Tuning a minibinder against a Chloroflexota DUF4325 protein

The target was a DUF4325 domain-containing protein from a Chloroflexota bacterium. Its binding site ran across helices and an adjoining strand and loops, mixing hydrophobic side chains with charged groups and exposed backbone. The binder was a helical miniprotein of 74 residues. None of these designs was made or assayed, so all structures and binding outcomes are predictions.

Target sequence: MDIALQAEPLYKDGSRSAGAQFAARLMAYLSESPDNRVVIDFSGVRTLGTGFADEAFGRLFLRLGAATFLSQLTFSNATRTVAASIDRAITMRVDSGASPEQFNNKVDS

Starting binder sequence: SSEKDRILARFFRRFWIAVSGEDPDDVEKNIEEKIDELVELFVKEYGGKVDPDEVREALRRYYEMLRDALKESQ

Modelled complex:
Amino acid sequence: MDIALQAEPLYKDGSRSAGAQFAARLMAYLSESPDNRVVIDFSGVRTLGTGFADEAFGRLFLRLGAATFLSQLTFSNATRTVAASIDRAITMRVDSGASPEQFNNKVDS
Amino acid sequence: SSEKDRILARFFRRFWIAVSGEDPDDVEKNIEEKIDELVELFVKEYGGKVDPDEVREALRRYYEMLRDALKESQ
């Protein structure tokens, strides 16, 4: 399955809810078989909204797990900005409320 | 997701921060050394609950997934 993200209606919407719907669609397809592959083409995509990226990729990573996410999903033509948004979205989902630095910033005195 | 995946994602972040300021060609030439260093840290931090080769493969796939972005410099 090849997705031109720039043309994707859910990306054009760009809301957090649209990101969640995008992730749900990919989840359904990728979970049907370990042989299913998705290629997401980021051509023409300069940025991802924070909420969209969080739901589309951060949530997707949590639901699929690293093995499925990395083996069945491929990105092409992503810019540095887009790649950083995806990385941050994944990190924020796995770090939610658990970072010692967030709770230990008072010690910096 | 599992505790392994949570720690692994934090290592994806460390990897990305470490390489984002470097010349993409130098990153590509040294990628296996960078991955080996992160695997060692992962095993120490997570303990003996994971196969180091599994972690190495995951980090390599993450690099390959975002490699184009490192080279595009936009």

In the starting model, binder helices 1 and 3 formed most of the interface. Along helix 1, A9 and F12 lay against target F61, R10 and R13 made salt bridges to target D95 and D87 respectively, and W16 covered target A83, A84 and D87. On helix 3, Y62 reached target L70 and D87, while M65 sat among target F69, L70, L73 and F75. A script chose the substitutions, and each round was compared with the parent sequence, meaning the best design up to that point.

In round 1, with S20M in place, the binder was predicted to underperform the parent sequence. Binder S20, on helix 1, had hydrogen-bonded through its backbone to target R80. Methionine could in principle keep that bond, but the variant had no reliable docked structure to show what went amiss. The starting sequence stayed.

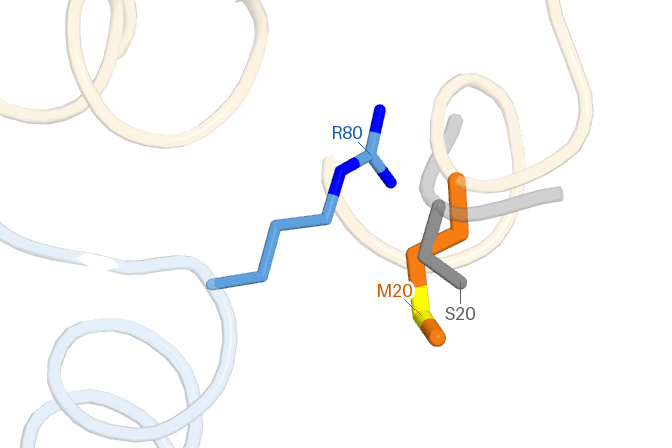
S20M beside target R80, with the old side chain in gray, the new one in orange and target residues in blue. Dashes in these pictures mark polar contacts in a single prediction; the discussion ignores those that don't recur across predictions.

Round 2 tried W16F+S20M, and the computed outcome against the parent sequence was a gain. Binder F16 covered target A83, A84 and D87 just as tryptophan had, while M20 kept the backbone bond to target R80 and also rested against that residue. Since S20M alone had lost, W16F made the difference in this background. Positions 16 and 20 are about a helical turn apart, so the smaller ring may have left room for methionine, although W16F was never tried alone. Both substitutions were carried forward.

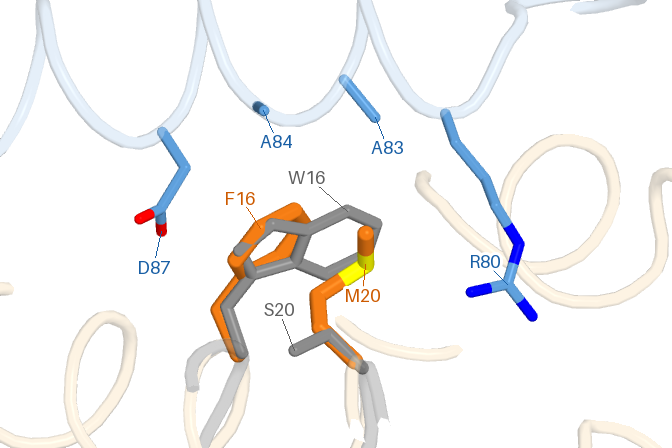
W16F+S20M with target R80, A83, A84 and D87.

Under R13H, in round 3, predicted binding improved. On helix 1, arginine's salt bridge to target D87 gave way to a histidine hydrogen bond with the same residue, and the ring lay against target D87 and T91. A compact polar ring may have suited this spot by pairing with the carboxylate while fitting closely to the target helix. H13 joined the parent sequence.

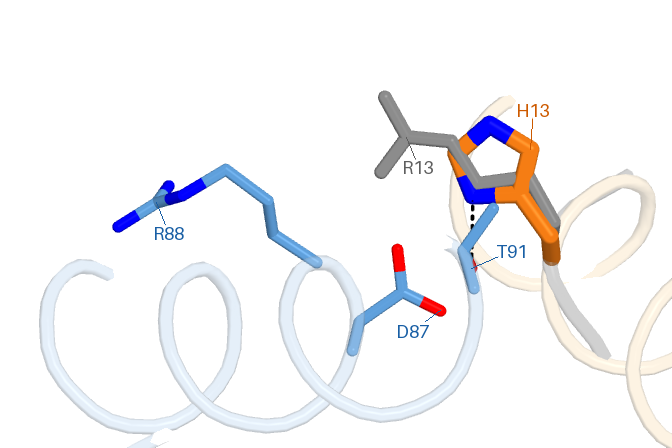
R13H with target D87, R88 and T91.

Carrying R6A+F16P, the round 4 binder was expected to attach far less firmly. Binder R6 had leaned on target V94 and F16 had covered the patch around target A83, but no dependable binding mode emerged for the variant. Proline lacks the backbone NH that a helix needs, which made damage to helix 1 a likely cause, though the effect of R6A could not be separated. The pair was dropped.

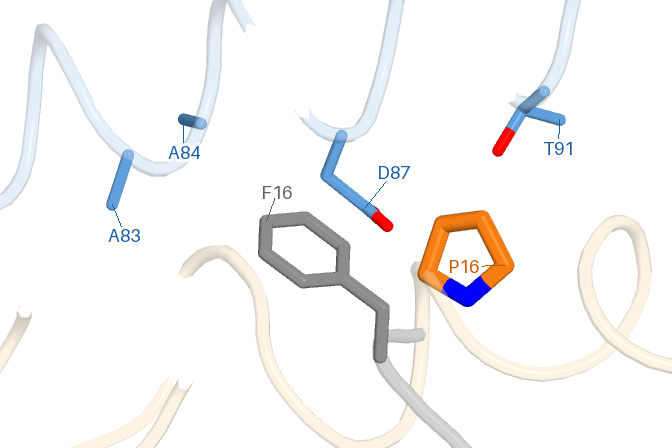
F16P with target A83, A84, D87 and T91.

Round 5 compared R6I+Y62R with the parent sequence, and the computed result was strongly negative for binding. In the parent, binder R6 touched target V94, while Y62 lay on target L70 and hydrogen-bonded to target D87. The variant could not be placed with any certainty and was discarded. Arginine might seem a natural partner for an aspartate, but it may have been a poor replacement for the ring against leucine. R6I could also have contributed.

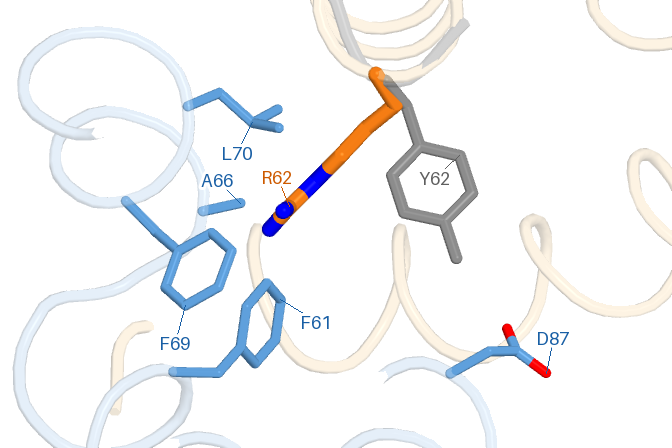
Y62R laid onto the earlier design's pose, with target F61, A66, F69, L70 and D87.

With A58K+D68A in place for round 6, the binder fell far short of the parent sequence in the prediction. On helix 3, A58 had only grazed target L70, and D68 had hydrogen-bonded to the backbone of target N77. Alanine cannot make that side-chain bond, and lysine brought bulk and charge near a hydrophobic residue. Without a trustworthy model of the complex, either explanation remained possible, and neither substitution was kept.

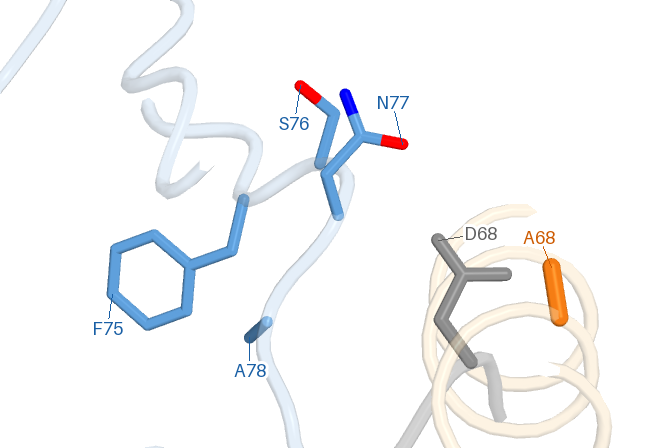
D68A with target F75, S76, N77 and A78.

The predicted outcome for L8I+A69V in round 7 was a loss. Binder position 8 brushed target A66 with either side chain. Binder A69 had shared a backbone-to-backbone hydrogen bond with target A78, whereas V69 pressed on target R80 and A83. Elsewhere, binder Y62 and D68 lost their hydrogen bonds to target D87 and N77, and binder D5 lost its packing against target A66. The branched valine may have nudged helix 3 out of position, though it was not tested separately. The parent sequence stood.

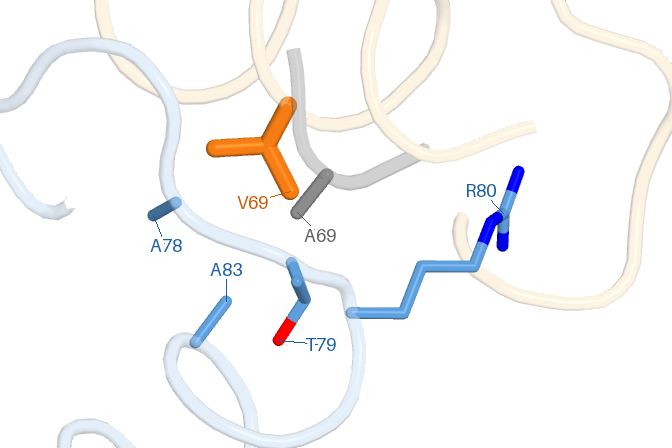
A69V with target A78, T79, R80 and A83.

In round 8, modelled binding under A9P was severely impaired. Binder A9 had nestled against target F61 and V94, and the proline variant found no convincing placement. Proline probably distorted helix 1 right where it met this hydrophobic surface, so alanine stayed.

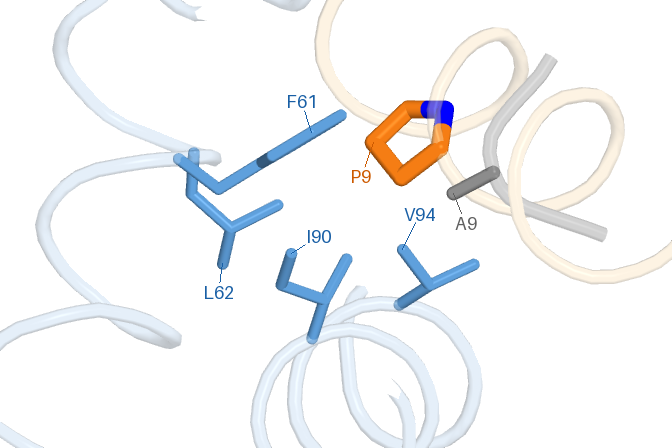
A9P with target F61, L62, I90 and V94.

Carrying D68W in round 9, the binder was predicted to hold the target less firmly. The tryptophan lay against target S76, but the aspartate's hydrogen bond to the backbone of target N77 was gone. Extra surface apparently did not repay the loss of a polar contact at this edge of the site, and D68 was retained.

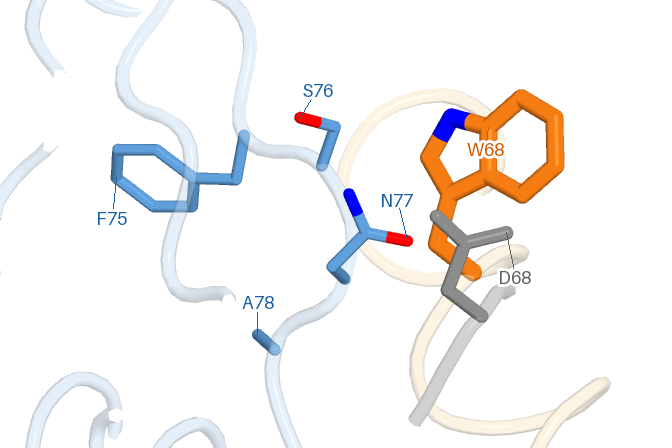
D68W with target F75, S76, N77 and A78.

Round 10 set D5V+R6K against the parent sequence, with a sharply negative computed result. Near the start of helix 1, D5 had touched target G65 and A66 and bonded to the latter's backbone, while R6 had contacted target V94. The variant gave no reliable complex and was set aside. Valine's inability to form a side-chain hydrogen bond was a plausible cause, but the lysine could not be cleared.

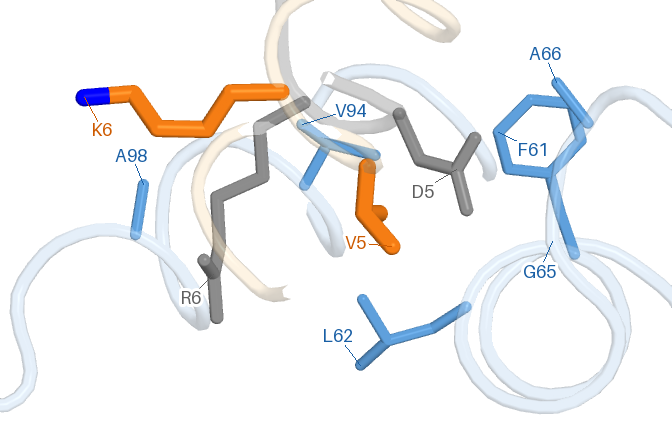
D5V+R6K with target F61, L62, G65, A66, V94 and A98.

With Y62I in place, the round 11 binder was predicted to underperform by a wide margin. Isoleucine still reached target L70 but could not hydrogen-bond to target D87. Helix 1 contacts shifted too: binder F12 left target F61 for target D87 and I90, and binder L8 replaced D5 in packing against target A66. This single substitution suggested that hydrophobic contact was not enough at position 62, and that tyrosine's reach and hydroxyl helped seat the binder. Y62 stayed.

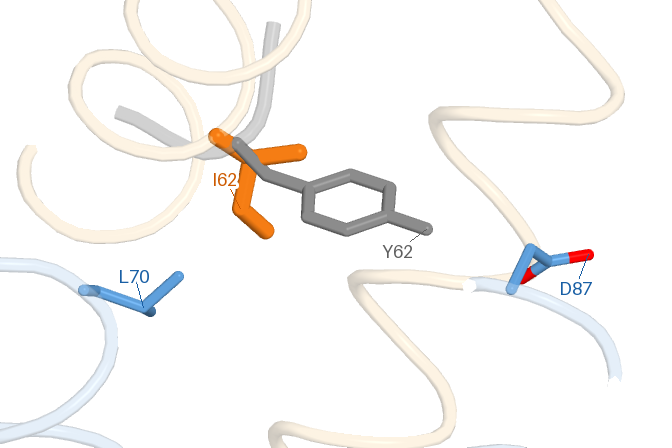
Y62I with target L70 and D87.

For L66N+L70F in round 12, the computed outcome was a wash. These helix 3 leucines had made only glancing contact, L66 with target A83 and L70 with target R80. Afterwards binder N66 skimmed target F75 and A83, and F70 had no lasting partner. Binder E72 gained contact with target R80 while Y62 lost its bond to target D87, changes that may have offset each other. The parent sequence was unchanged.

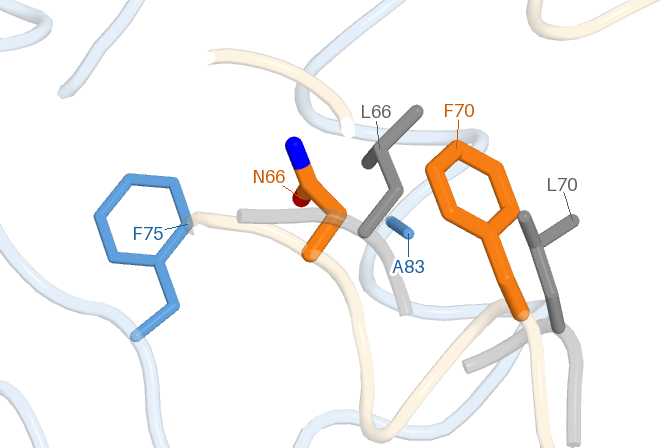
L66N+L70F with target F75 and A83.

Under H13R+Y62H in round 13, predicted binding was badly impaired. Binder H13 and Y62 had both hydrogen-bonded to target D87, besides touching target T91 and L70 respectively, and the variant had no credible docked arrangement. H13R undid an earlier gain, and histidine at 62 may have been too short to stand in for tyrosine. The pair was rejected.

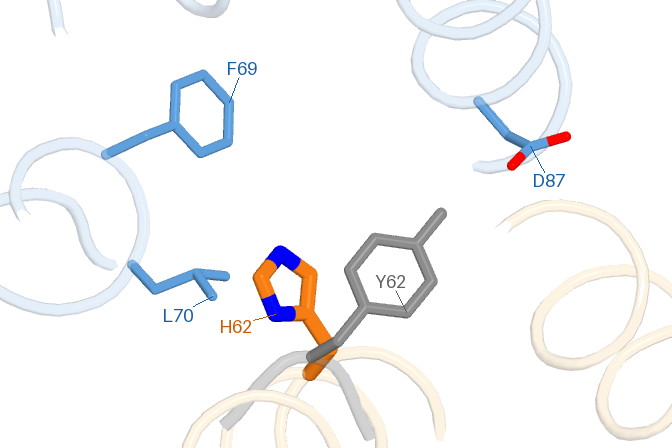
Y62H laid onto the earlier design's pose, with target F69, L70 and D87.

Carrying F12M, the round 14 binder was expected to attach much more firmly. Methionine on helix 1 met the same target residues as phenylalanine, F61 and L70. Around it, binder L8 settled against target A66 and the backbone of binder L70 bonded to target R80, while packing was lost between binder D5 and target A66 and between binder M65 and target L70. The flexible side chain may have fitted the hydrophobic patch better than a rigid ring, although the contacts alone did not explain so large a gain. M12 entered the parent sequence.

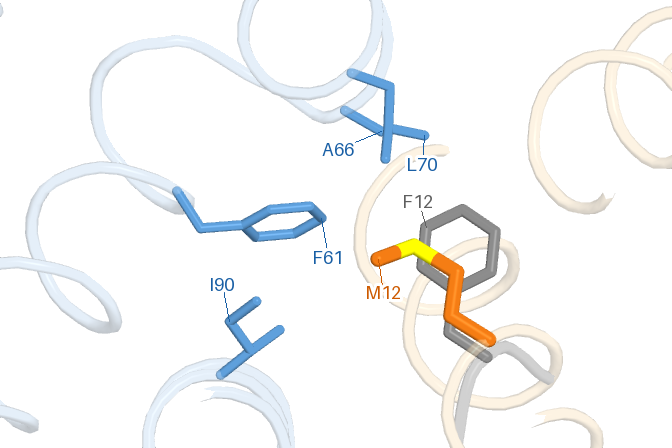
F12M with target F61, A66, L70 and I90.

Round 15 weighed D68E+E72A against the parent sequence, and computed binding was flat. Binder E68 kept the bond to the backbone of target N77. In the binder's tail, A72 gave up the packing on target T79 and R80 and the bond to the R80 backbone that glutamate had made. Binder M65 regained target L70, and A69 traded its hydrogen bond with target A78 for simple contact. Either acid seemed workable at 68, and the E72 contacts looked dispensable in this combination. Neither substitution was adopted.

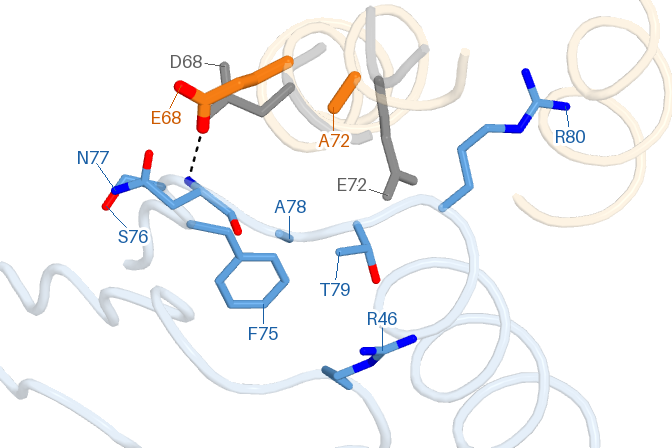
D68E+E72A with target R46, F75, S76, N77, A78, T79 and R80.

With N30R in place for round 16, the binder roughly matched the parent sequence in the prediction. Position 30 lay on helix 2, where neither side chain made a persistent contact with the target, which probably explained the indifference. N30 remained.

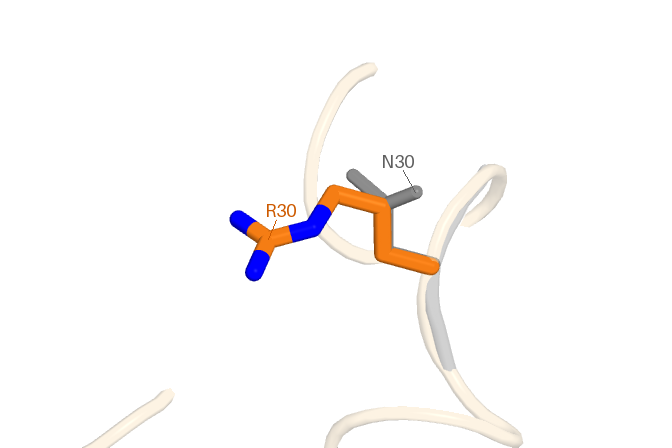
N30R, with no target residue close enough to draw.

The modelled outcome for M12F+H13N in round 17 was a heavy loss. Binder F12 still met target F61 and L70. Binder N13 kept the hydrogen bond to target D87 and the packing on target T91, but lacked the bond that histidine had by then formed to T91. Contacts from binder L8 to target A66 and binder R61 to target S71 also disappeared. Reversing F12M likely accounted for some of the drop, leaving asparagine's share uncertain. Both substitutions were dropped.

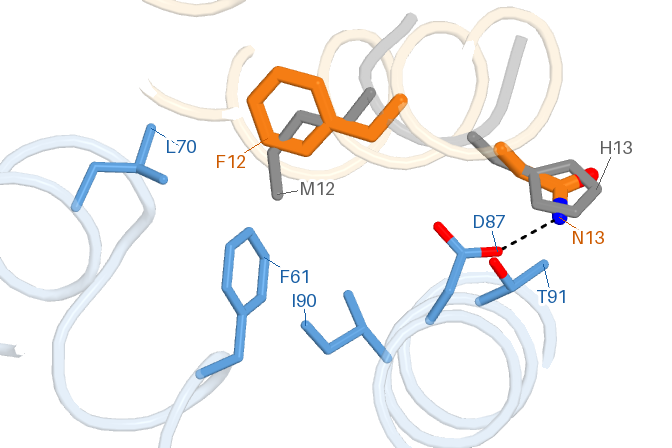
M12F+H13N with target F61, L70, D87, I90 and T91.

Under Y63F+L70F in round 18, predicted binding improved. Neither helix 3 residue did much directly: position 63 had no stable target contact before or after, and binder F70 only grazed target R80, where the leucine had made a backbone hydrogen bond. New packing appeared elsewhere, from binder H13, M65 and L66 to target D87, L70 and F75 respectively. The pair may have adjusted how the binder's helices sat together. Both were carried forward, with no way to credit either alone.

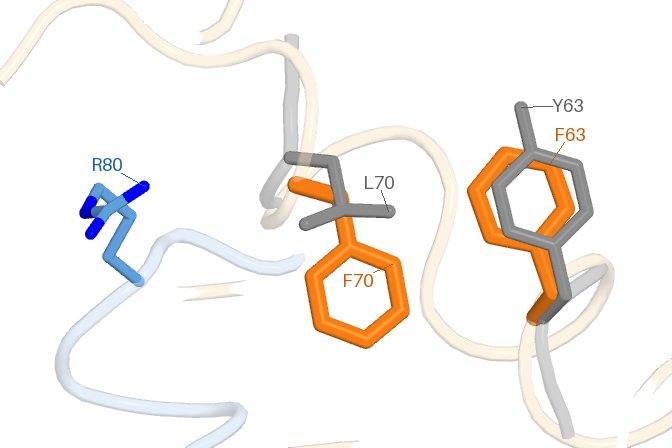
Y63F+L70F with target R80.

Carrying L66N in round 19, the binder was predicted to attach about as firmly as the parent sequence. Binder L66 had rested on target F75 and A83, whereas asparagine merely skimmed A83, and binder S1 lost contact with target L62. As in round 12, position 66 seemed to tolerate a polar residue, suggesting that its packing contributed little. Leucine was kept.

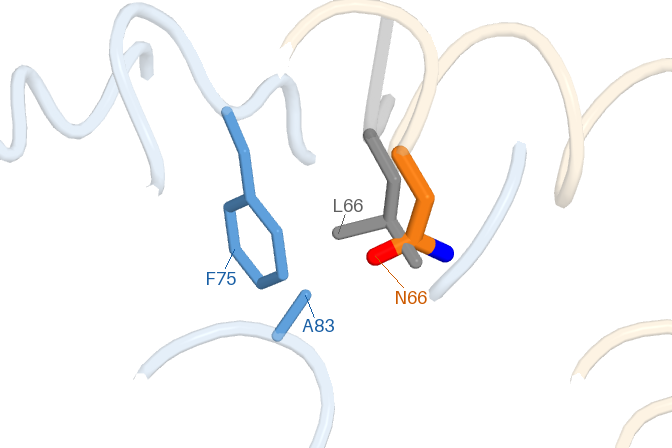
L66N with target F75 and A83.

The best design overall came from round 18 and carried F12M+R13H+W16F+S20M+Y63F+L70F. It was predicted to bind far better than the start, with a confidently modelled interface.

Final binder sequence: SSEKDRILARFMHRFFIAVMGEDPDDVEKNIEEKIDELVELFVKEYGGKVDPDEVREALRRYFEMLRDAFKESQ

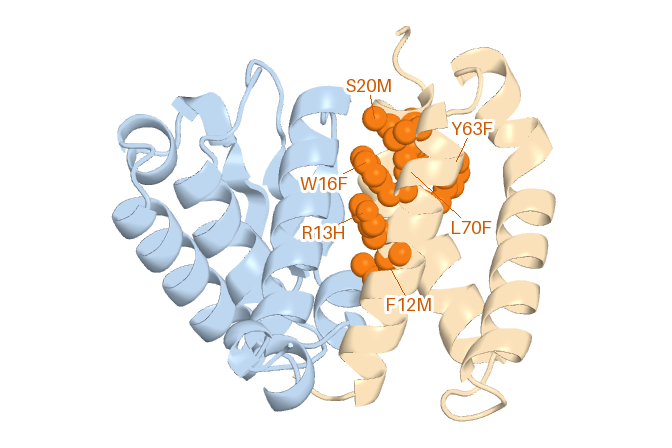
The whole final complex, with the target in pale blue, the binder in pale orange and side chains that differ from the start as orange spheres.

For this target, the predictions favored moderately sized side chains along binder helix 1: a flexible methionine at 12 against target F61 and L70, a histidine at 13 bonding to target D87 and T91, and a phenylalanine at 16 over target A83 and A84. Methionine at 20, beside target R80, did well only in company with F16. On helix 3 they favored tyrosine at 62, spanning target L70 and D87, and an acid at 68 bonding to the backbone of target N77, with F63 and F70 helping as a pair. Binder D5, A9 and A69 were best left alone on the evidence available, though D5 and A69 were only changed in pairs. Binder R10 and M65 also sat in the interface but were never varied.

The predictions argued against proline in helix 1, against the tested replacements for Y62, and against trading the hydrogen bond at 68 for bulk. Binder positions 30, 66 and 72 appeared to leave the most freedom.